The target was a DUF4357 domain-containing protein from Actinomycetes, possibly just one domain of it.

Target sequence: MPVLGVNAIRTGPAIPTSGLADNASPVFTLLHAKAGVDARAQVIGDEFTVLAGSTVRAAWSGVGSAESTQRAYAGYRAQHERLVADGSISVENGTGRVTRDIPFRSPSTAGAIALGRSCNGRIEWTWPGGTYGAWEERDIDV

Starting minibinder sequence: SPPPAREVFELLLQNMPPENQDAAHMIYDDYRASQRARRRGRPPADYDFPTEEELIRRLEALQ

Structure prediction before any mutation:
């Protein structure tokens, strides 16, 4: 996968670690300007990792129309609250700032925490080559 | 043989109310991540999607 051209513009291409991280993922972006969300993520060590400096929602605000949907959100709401409580998300003026790289289990969980609501992260996280979902399914190790 | 979880998920998604489709994708993504973690060792304690049957039950509840 020839990510070097894209990475050269944003992350620096031929730095001391390039030979050690040949399988590094693109930097994915989640931008929802009206919500105040401007986040970046990268797959690091098989974990979808939201990068420090990202701007995310200050709190979980997703509401479901059904009780089963609300029950499904309880864990994600608690995770968001825990990240705020331990300082990983710093809340100022109703906006959250990611203070350290935060690994998530999936791109959808990462997107949901960033947006404060349910999220199809496979579509919402993008890079110049397309969506995370398309990138993940490319099987670039052949 | 039983249909793959992806095919069951896609079938259930076709009948999903639009407002619940993001939640369905989120739950399925976490299931896939749980399966991957299980193959490498025990899943994390704070994420517990242990079986395909539980996945299907949660997806059906969103319909």
């Amino acid at each position: 996968m020839p990510v070097l051209g894209v990475n050269a513009i944003r992350t620096g291409p031929a730095i001391p670690t390039s030979g050690l991280a040949d399988n590094a993922s693109p930097v994915f972006t989640l931008l929802h300007a009206k919500a105040g969300v401007d986040a970046r993520a990268q797959v690091i060590g098989d974990e979808f990792t939201v990068l420090a400096g990202s701007t995310v929602r200050a709190a979980w605000s997703g509401v479901g129309s059904a009780e089963s949907t609300q029950r499904a959100y309880a864990g994600y709401r608690a995770q968001h609250e825990r990240l705020v409580a331990d300082g990983s998300i710093s809340v100022e003026n109703g906006t959250g700032r990611v203070t350290r790289d935060i690994p998530f289990r999936s791109p959808s969980t990462a997107g949901a925490i960033a947006l404060g609501r349910s999220c199809n992260g496979r579509i919402e996280w993008t890079w110049p080559g397309g969506t995370y979902g398309a990138w993940e399914e490319r099987d670039i190790d052949v | 043989s039983p249909p793959p979880a992806r095919e069951v998920f896609e079938l259930l998604l076709q009948n999903m109310p639009p407002e619940n489709q993001d939640a369905a994708h989120m739950i399925y993504d976490d299931y896939r991540a749980s399966q991957r973690a299980r193959r490498r060792g025990r899943p994390p304690a704070d994420y517990d999607f242990p079986t395909e049957e539980e996945l299907i039950r949660r997806l059906e509840a969103l319909q």

Every structure here was computed, and every verdict on binding is a prediction drawn from a modeled interface rather than a measurement.

## Variant 1: D29V/F49S

D29, on the binder's second helix, lay against target S106, S108 and R122 and hydrogen-bonded to S108. Binder F49, in a loop, had no lasting contact. In complex with the target, D29V/F49S was predicted to be strongly affinity-reducing.

The binder could no longer be placed reliably. Valine cannot hydrogen-bond through its side chain or offset an arginine's charge, which made D29V the likelier cause, though F49S may have contributed.

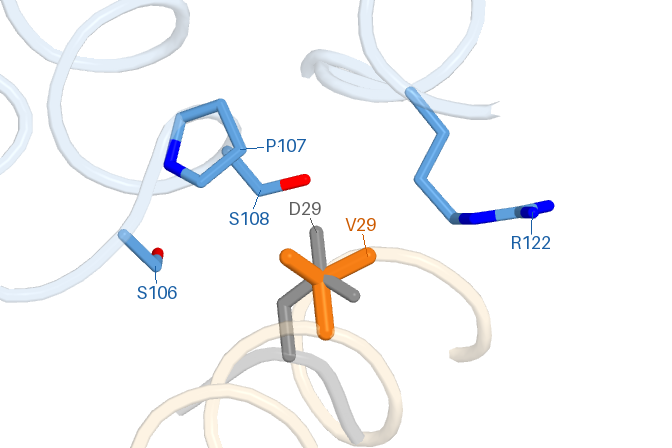
D29V beside target S106, P107, S108 and R122, with the old side chain gray, the new one orange and the target's residues blue. In every panel, a dashed line is a polar contact in that particular model; the text follows the consensus of the predictions, so the two can differ.

## Variant 2: H25Y/D29E

Binder H25 touched and hydrogen-bonded to target N120, one helical turn from the binder's D29 and its bond to target S108. The H25Y/D29E variant was a drop, predicted to bind far worse.

No trustworthy complex emerged. Glutamate kept the charge but added a methylene, so the site may demand aspartate's exact reach. The accompanying tyrosine left that inference uncertain.

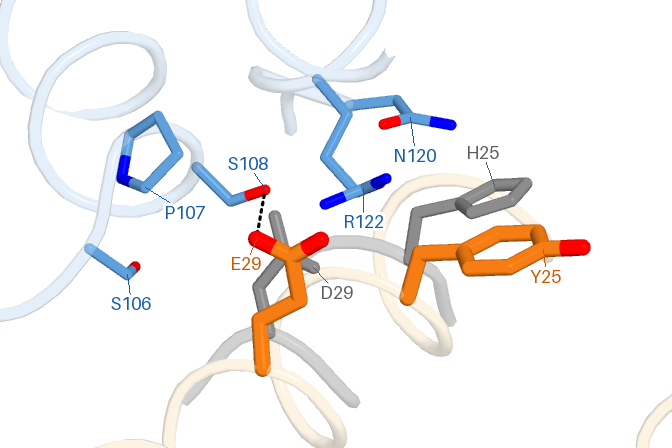
D29E and H25Y near target S106, S108, N120 and R122.

## Variant 3: D22M/Y47P

D22, early in the binder's second helix, rested against target S118 and C119, while the binder's loop residue Y47 leaned on target R105. With D22M/Y47P introduced, the predicted verdict for binding was impairment.

M22 kept both neighbors and added target N120, but P47 made no lasting contact. Elsewhere, binder R36 gained a hydrogen bond to target Y132, and binder M26 left target Y73. These mixed changes did not establish which substitution was costly.

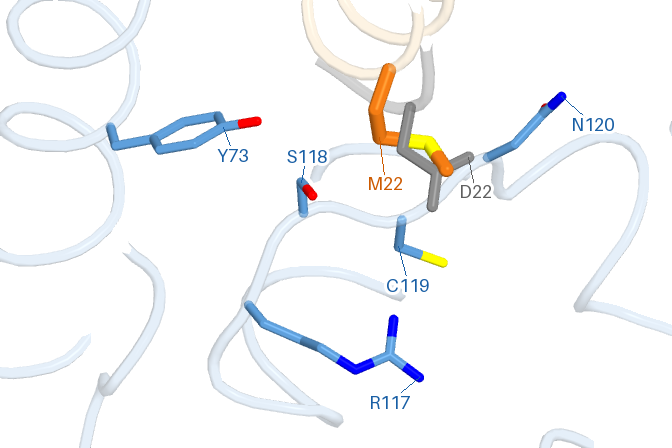
D22M among target Y73, R117, S118, C119 and N120.

## Variant 4: D22P/D29V

This variant replaced both binder aspartates, D22 beside target S118 and C119, and D29 beside target S106, S108 and R122. Against the target, the D22P/D29V form was predicted to perform far worse than the running best.

Its position on the target was uncertain. Proline may have disturbed the helix, but D29V had now accompanied this result with two different partners, strengthening the suspicion that the aspartate mattered.

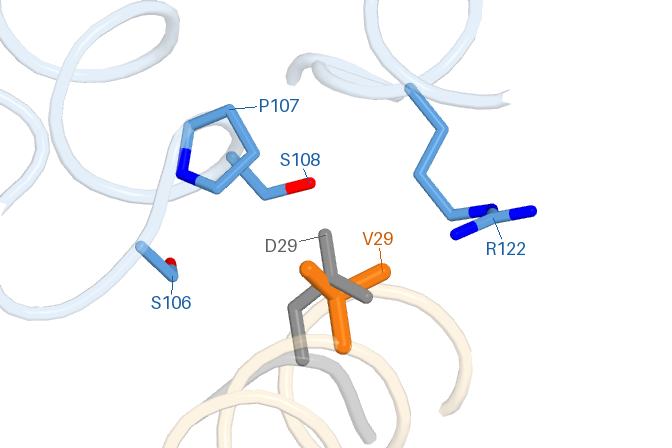
D29V with target S106, P107, S108 and R122.

## Variant 5: R32H/L62Q

Binder R32 formed a salt bridge with target E136 while sitting near the like charge of target R122. L62, on the binder's third helix, touched target T69. R32H/L62Q was affinity-reducing in the modeled complex.

H32 held no persistent contact, and Q62 only grazed target A66. Binder R6 approached target R122 and binder I27 met target A72, while binder Y47 and A61 lost their contacts with target R105 and S68. The binder seemed to have shifted, though neither substitution could be singled out.

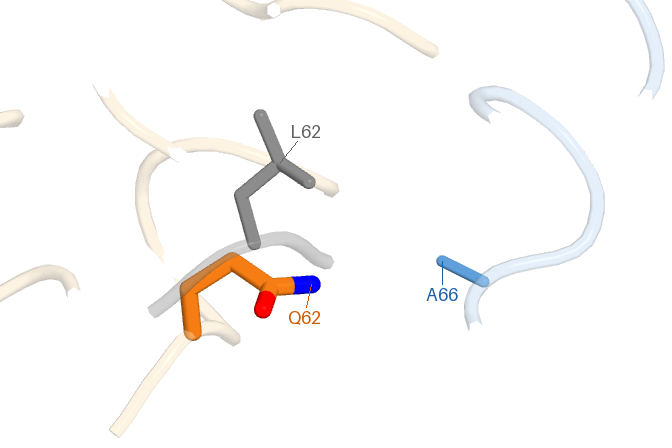
L62Q near target A66, with the old binder overlaid on the new pose.

## Variant 6: D46Q

The binder's loop residue D46 made a salt bridge with target R82. D46Q brought no predicted gain and no loss, so the starting design remained the running best.

Glutamine gave up the bridge and found no stable replacement. An exposed ion pair on a flexible loop probably contributed little, since water competes well for both charges.

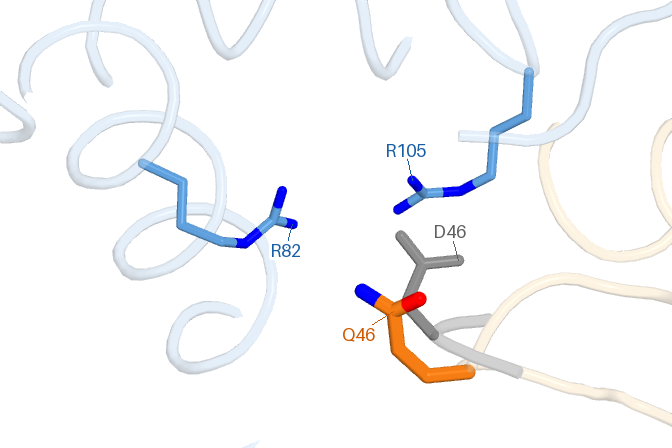
D46Q with target R82 and R105.

## Variant 7: A23L/A37R

On the binder's second helix, A23 touched target Y73, and A37 had no regular partner. When A23L/A37R was introduced, the computed verdict was improvement. Both substitutions were carried forward in the new running best.

L23 reached across target T69, A72 and Y73, whereas R37 only brushed target E47. Binder M26 exchanged target Y73 for A112 and C119. Fuller nonpolar packing by leucine was a plausible explanation, but the arginine's share was not separated out.

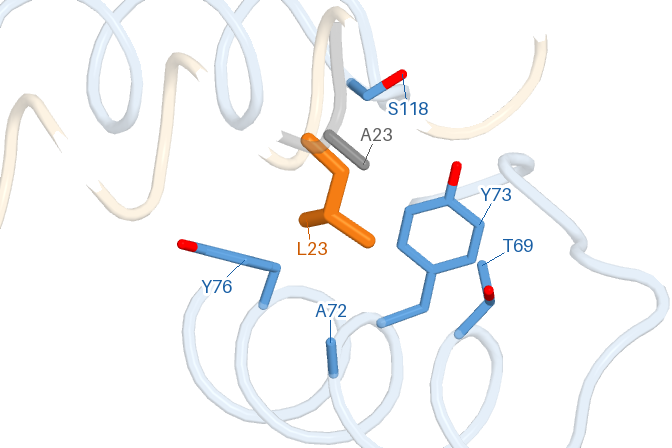
A23L among target T69, A72, Y73, Y76 and S118.

## Variant 8: R32D

In the running best, binder R32 lay against target R122, placing two positive charges together. The R32D form was predicted to perform on a par with the running best.

D32 instead sat near the negative target E136. Binder R36 now lay near target R122 and E136, and hydrogen bonds from binder E19 to target S65 and binder D30 to target Y76 disappeared. With both charges on this patch of target, the reversal apparently traded one repulsion for another.

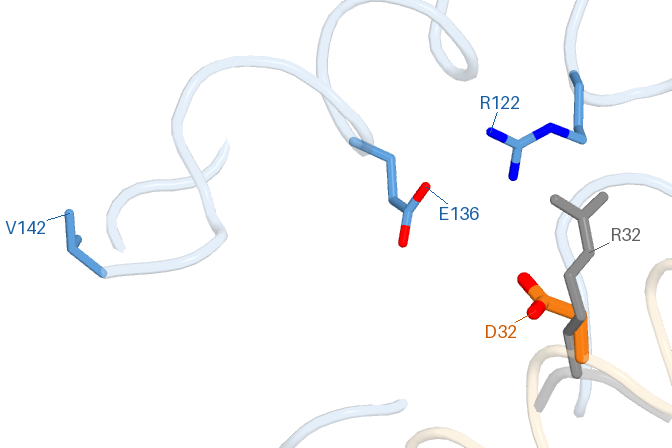
R32D with target R122, E136 and V142.

## Variant 9: Y47P

Binder Y47, resting against target R105, was now replaced alone. Y47P was predicted to be affinity-neutral.

Proline made no consistent contact with the target. The tyrosine's contact therefore seemed dispensable in this background, and Y47P alone was not an obvious explanation for variant 3.

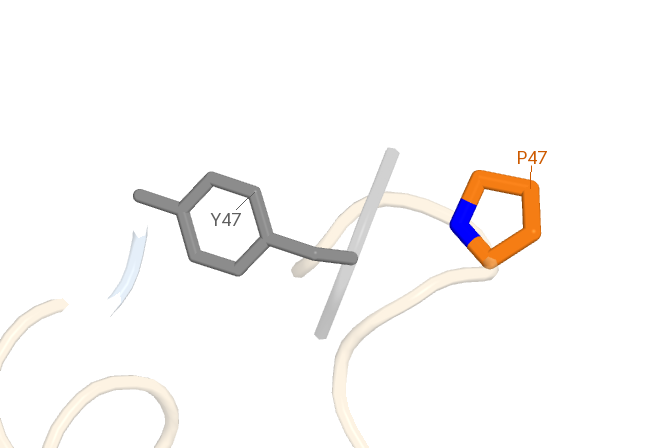
Y47P with the old binder overlaid on the new pose and no target residue close enough to draw.

## Variant 10: E19M/M26L

On the binder's second helix, E19 hydrogen-bonded to target S65, and M26 nestled among target Y76, S108, A112, S118 and C119. The E19M/M26L variant offered neither gain nor loss in predicted binding.

M19 scarcely reached target S65. L26 kept most of methionine's neighbors, swapping target C119 for T109. Unless the two effects canceled, this suggested that the hydrogen bond was expendable and that another nonpolar side chain could fill the site at 26.

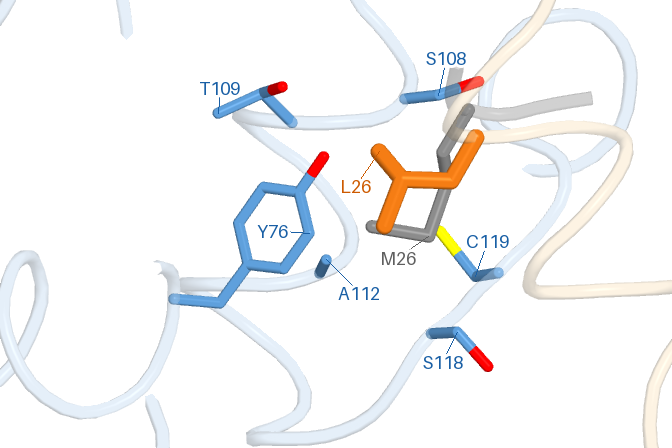
M26L among target Y76, S108, T109, A112, S118 and C119.

## Variant 11: H25Y/D30S

Binder H25 touched target N120. Binder D30, in the same helix, hydrogen-bonded to target Y76, S106 and T109 and formed a salt bridge with target R105. For H25Y/D30S, the predicted verdict was impairment.

Y25 still touched target N120, but S30 retained only a simple contact with target R105, and binder M26 lost target C119. Short, uncharged serine could not reproduce the carboxylate's network, the likely cost, although H25Y was never tested alone.

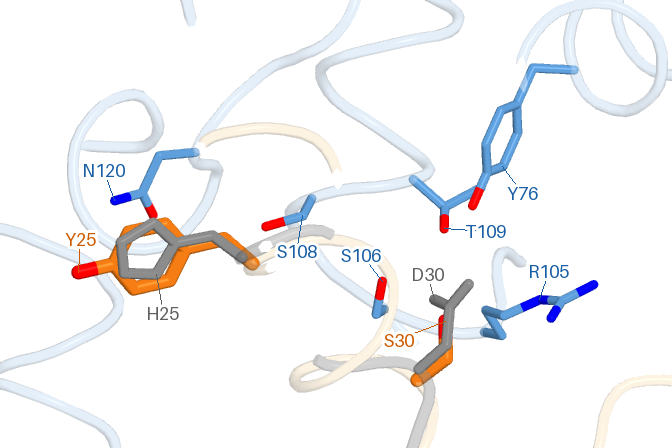
D30S and H25Y with target Y76, R105, S106, T109 and N120.

## Variant 12: R36Q/Y47H

R36, on the binder's second helix, formed a salt bridge with target E136, and binder Y47 lay against target R105. The R36Q/Y47H form was expected to bind about as well as the running best.

Q36 hydrogen-bonded to target E136, while H47 made only glancing contact with target R105. A neutral donor apparently sufficed at 36, and position 47 again looked tolerant.

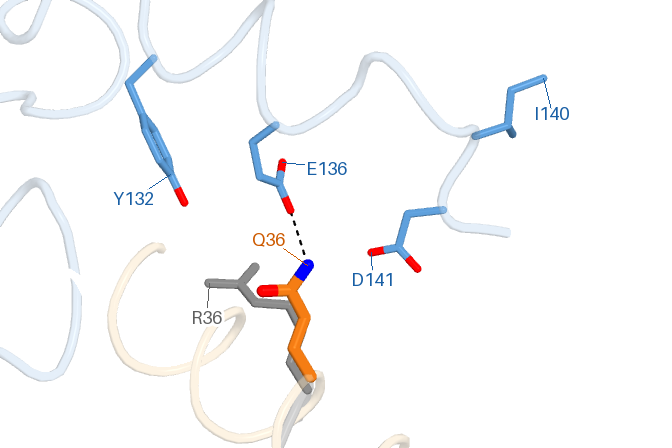
R36Q near target Y132, E136, I140 and D141.

## Variant 13: R42Y/Y47R

In the binder's loop, R42 made a salt bridge with target D46, and Y47 touched target R105. R42Y/Y47R was affinity-neutral in the computed complex.

Y42 settled against target G45 and D46. R47 bridged to target E47 and kept touching target R105, adding a backbone hydrogen bond there, while binder R36 paired with target D46. These peripheral charges seemed able to change partners with little net effect.

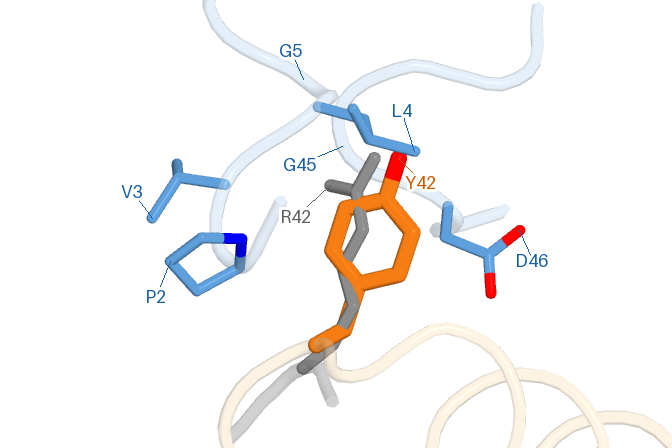
R42Y near target V3, L4, G45 and D46, with the old binder overlaid on the new pose.

## Variant 14: D29P/A61I

Binder D29 still hydrogen-bonded to target S108, between target S106 and R122. A61, on the binder's third helix, made a backbone hydrogen bond to target S68. The D29P/A61I variant was a drop, with far weaker predicted binding.

No dependable binding arrangement was found. Proline removed the carboxylate and probably strained the middle of the helix, although an effect of isoleucine could not be excluded.

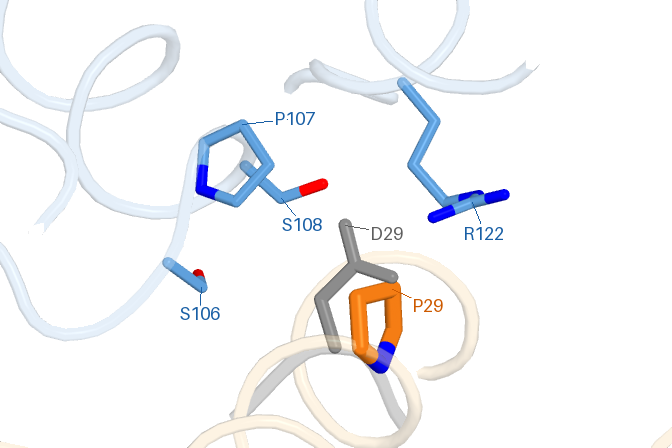
D29P with target S106, P107, S108 and R122, the variant overlaid on the earlier design's pose.

## Variant 15: D29Y/A61S

The same binder positions changed again, D29 with its hydrogen bond to target S108 and A61 with its backbone bond to target S68. With D29Y/A61S, the predicted verdict was severe impairment.

The binding geometry was again unresolved. Serine could in principle keep a backbone bond, so suspicion fell on the bulky, uncharged tyrosine. Every replacement of D29 had ended this way, though always alongside a second substitution.

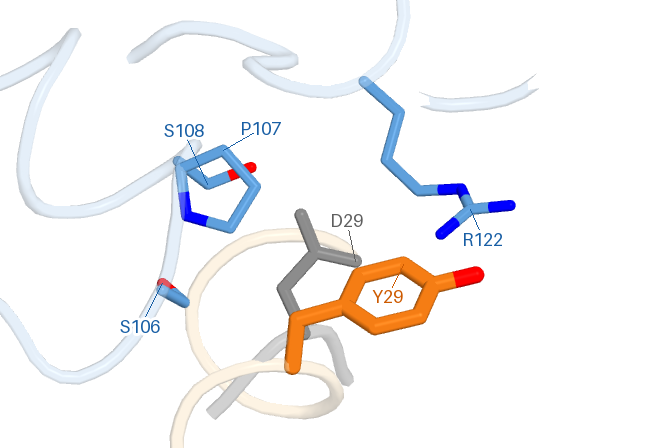
D29Y beside target S106, P107, S108 and R122.

## Variant 16: L23V/M26Q

Binder L23 covered target T69, A72 and Y73, and binder M26 sat among target Y76, S108, A112, S118 and C119. The L23V/M26Q form was predicted to perform far worse than the running best.

V23 reached only target Y73. Q26 touched target Y76, S108 and T109 but lost the others, and binder D30 no longer bonded to target Y76. Shortening one side chain and making its neighbor polar probably weakened a shared nonpolar patch.

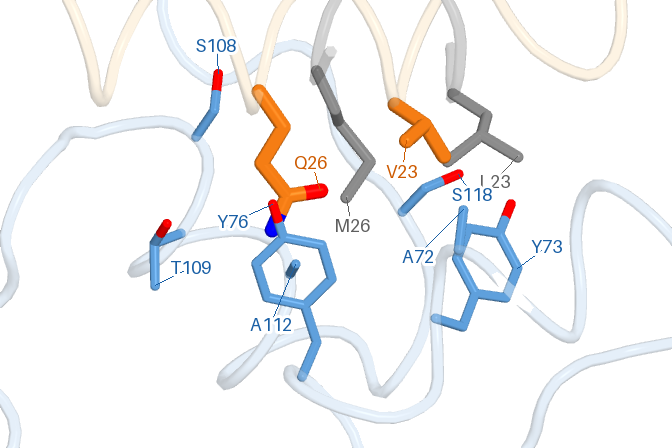
M26Q and L23V with target A72, Y73, Y76, S108, A112 and S118.

## Variant 17: D22M

Binder D22, lying against target S118 and C119, was this time replaced alone. D22M was predicted to be affinity-enhancing and was carried into the new running best.

M22 extended to target N120, and binder E19 settled against target G64 and S65, bonding to the latter's backbone. Binder L23 lost target Y73, and binder D30 and A61 lost their bonds to target Y76 and S68. Methionine may have covered this uncharged surface more cheaply than aspartate, which is costly to strip of water.

Variant 3 had made the same M22 contacts yet fared worse. It included Y47P and lacked A23L/A37R, so context evidently mattered, though the contacts did not explain how.

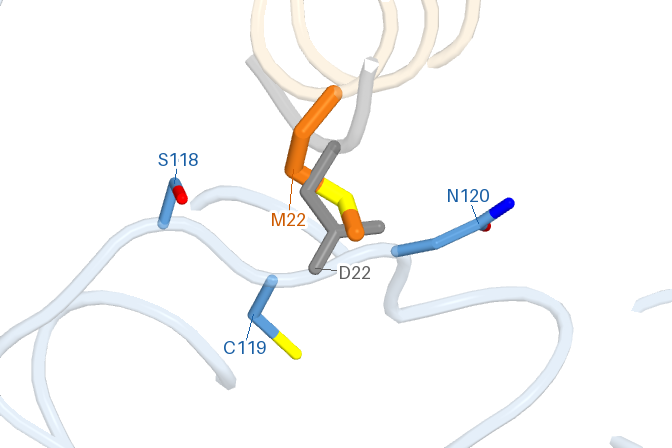
D22M against target S118, C119 and N120.

## Variant 18: P3E/F49E

Binder P3 and F49 both lay in loops, without sustained target contact. The P3E/F49E variant was a keeper, predicted to bind better, and became the running best.

Neither glutamate held on to the target. Binder R36 gained a salt bridge with target D46, and binder Y47 met target E47 and F104. Binder H25 lost target N120, and binder R37 lost a hydrogen bond to the backbone of target D46. The effect was presumably indirect, perhaps through loop shape or overall charge, and could not be assigned to either substitution.

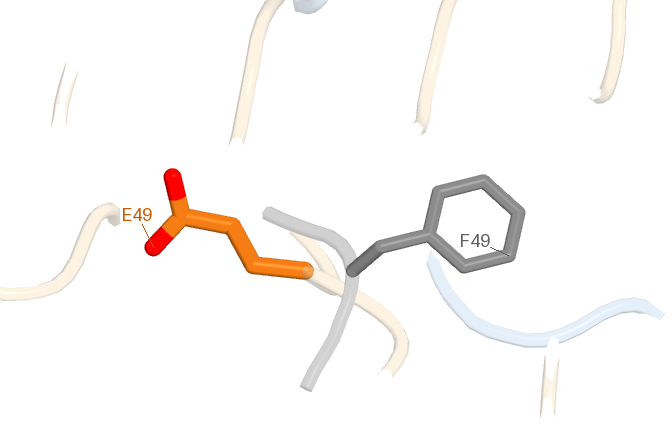
F49E with the old binder overlaid on the new pose and no target residue close enough to draw.

## What the predictions favored

The best design overall was variant 18, carrying P3E/D22M/A23L/A37R/F49E. Its interface was modeled with confidence, and it was predicted to bind far better than the starting design.

Final sequence: SPEPAREVFELLLQNMPPENQMLAHMIYDDYRASQRRRRRGRPPADYDEPTEEELIRRLEALQ

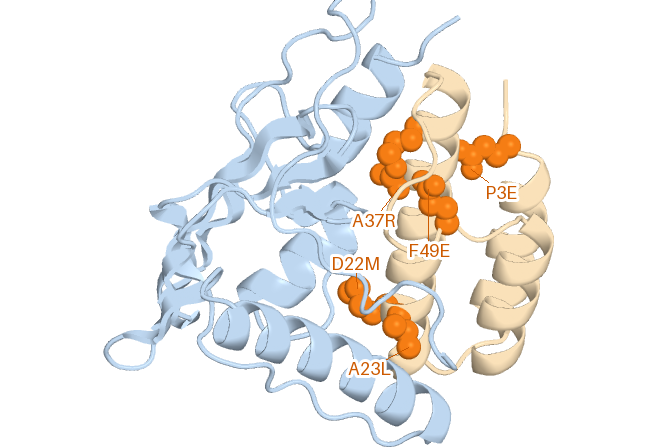
The whole final complex, with the target pale blue, the binder pale orange and side chains that differ from the start shown as orange spheres.

The binder's second helix carried the core of the interface, and the predictions favored two aspartates at its center. In the final model, D29 hydrogen-bonded to the side chain and backbone of target S108 and formed a salt bridge with target R122. D30 bonded to target S106 and T109 and paired with target R105.

Beside them, the predictions favored sizable nonpolar side chains: methionine at binder position 22 over target S118, C119 and N120, leucine at 23 against target A72, and methionine or leucine at 26 between target Y76 and S118.

The rim was more forgiving. Binder R36, R40 and R42 gathered around acidic target residues, chiefly D46, but positions 19, 32, 36, 42, 46 and 47 each accepted a substitution with little predicted change. Glutamates at binder positions 3 and 49 were favored as a pair, without direct contact.

The changes to avoid, all seen only in paired substitutions, were replacing binder D29 even with glutamate, trimming D30 to serine, and shrinking L23 while making M26 polar. Overall, the predictions favored a helix that presented two short carboxylates next to a well-filled nonpolar patch.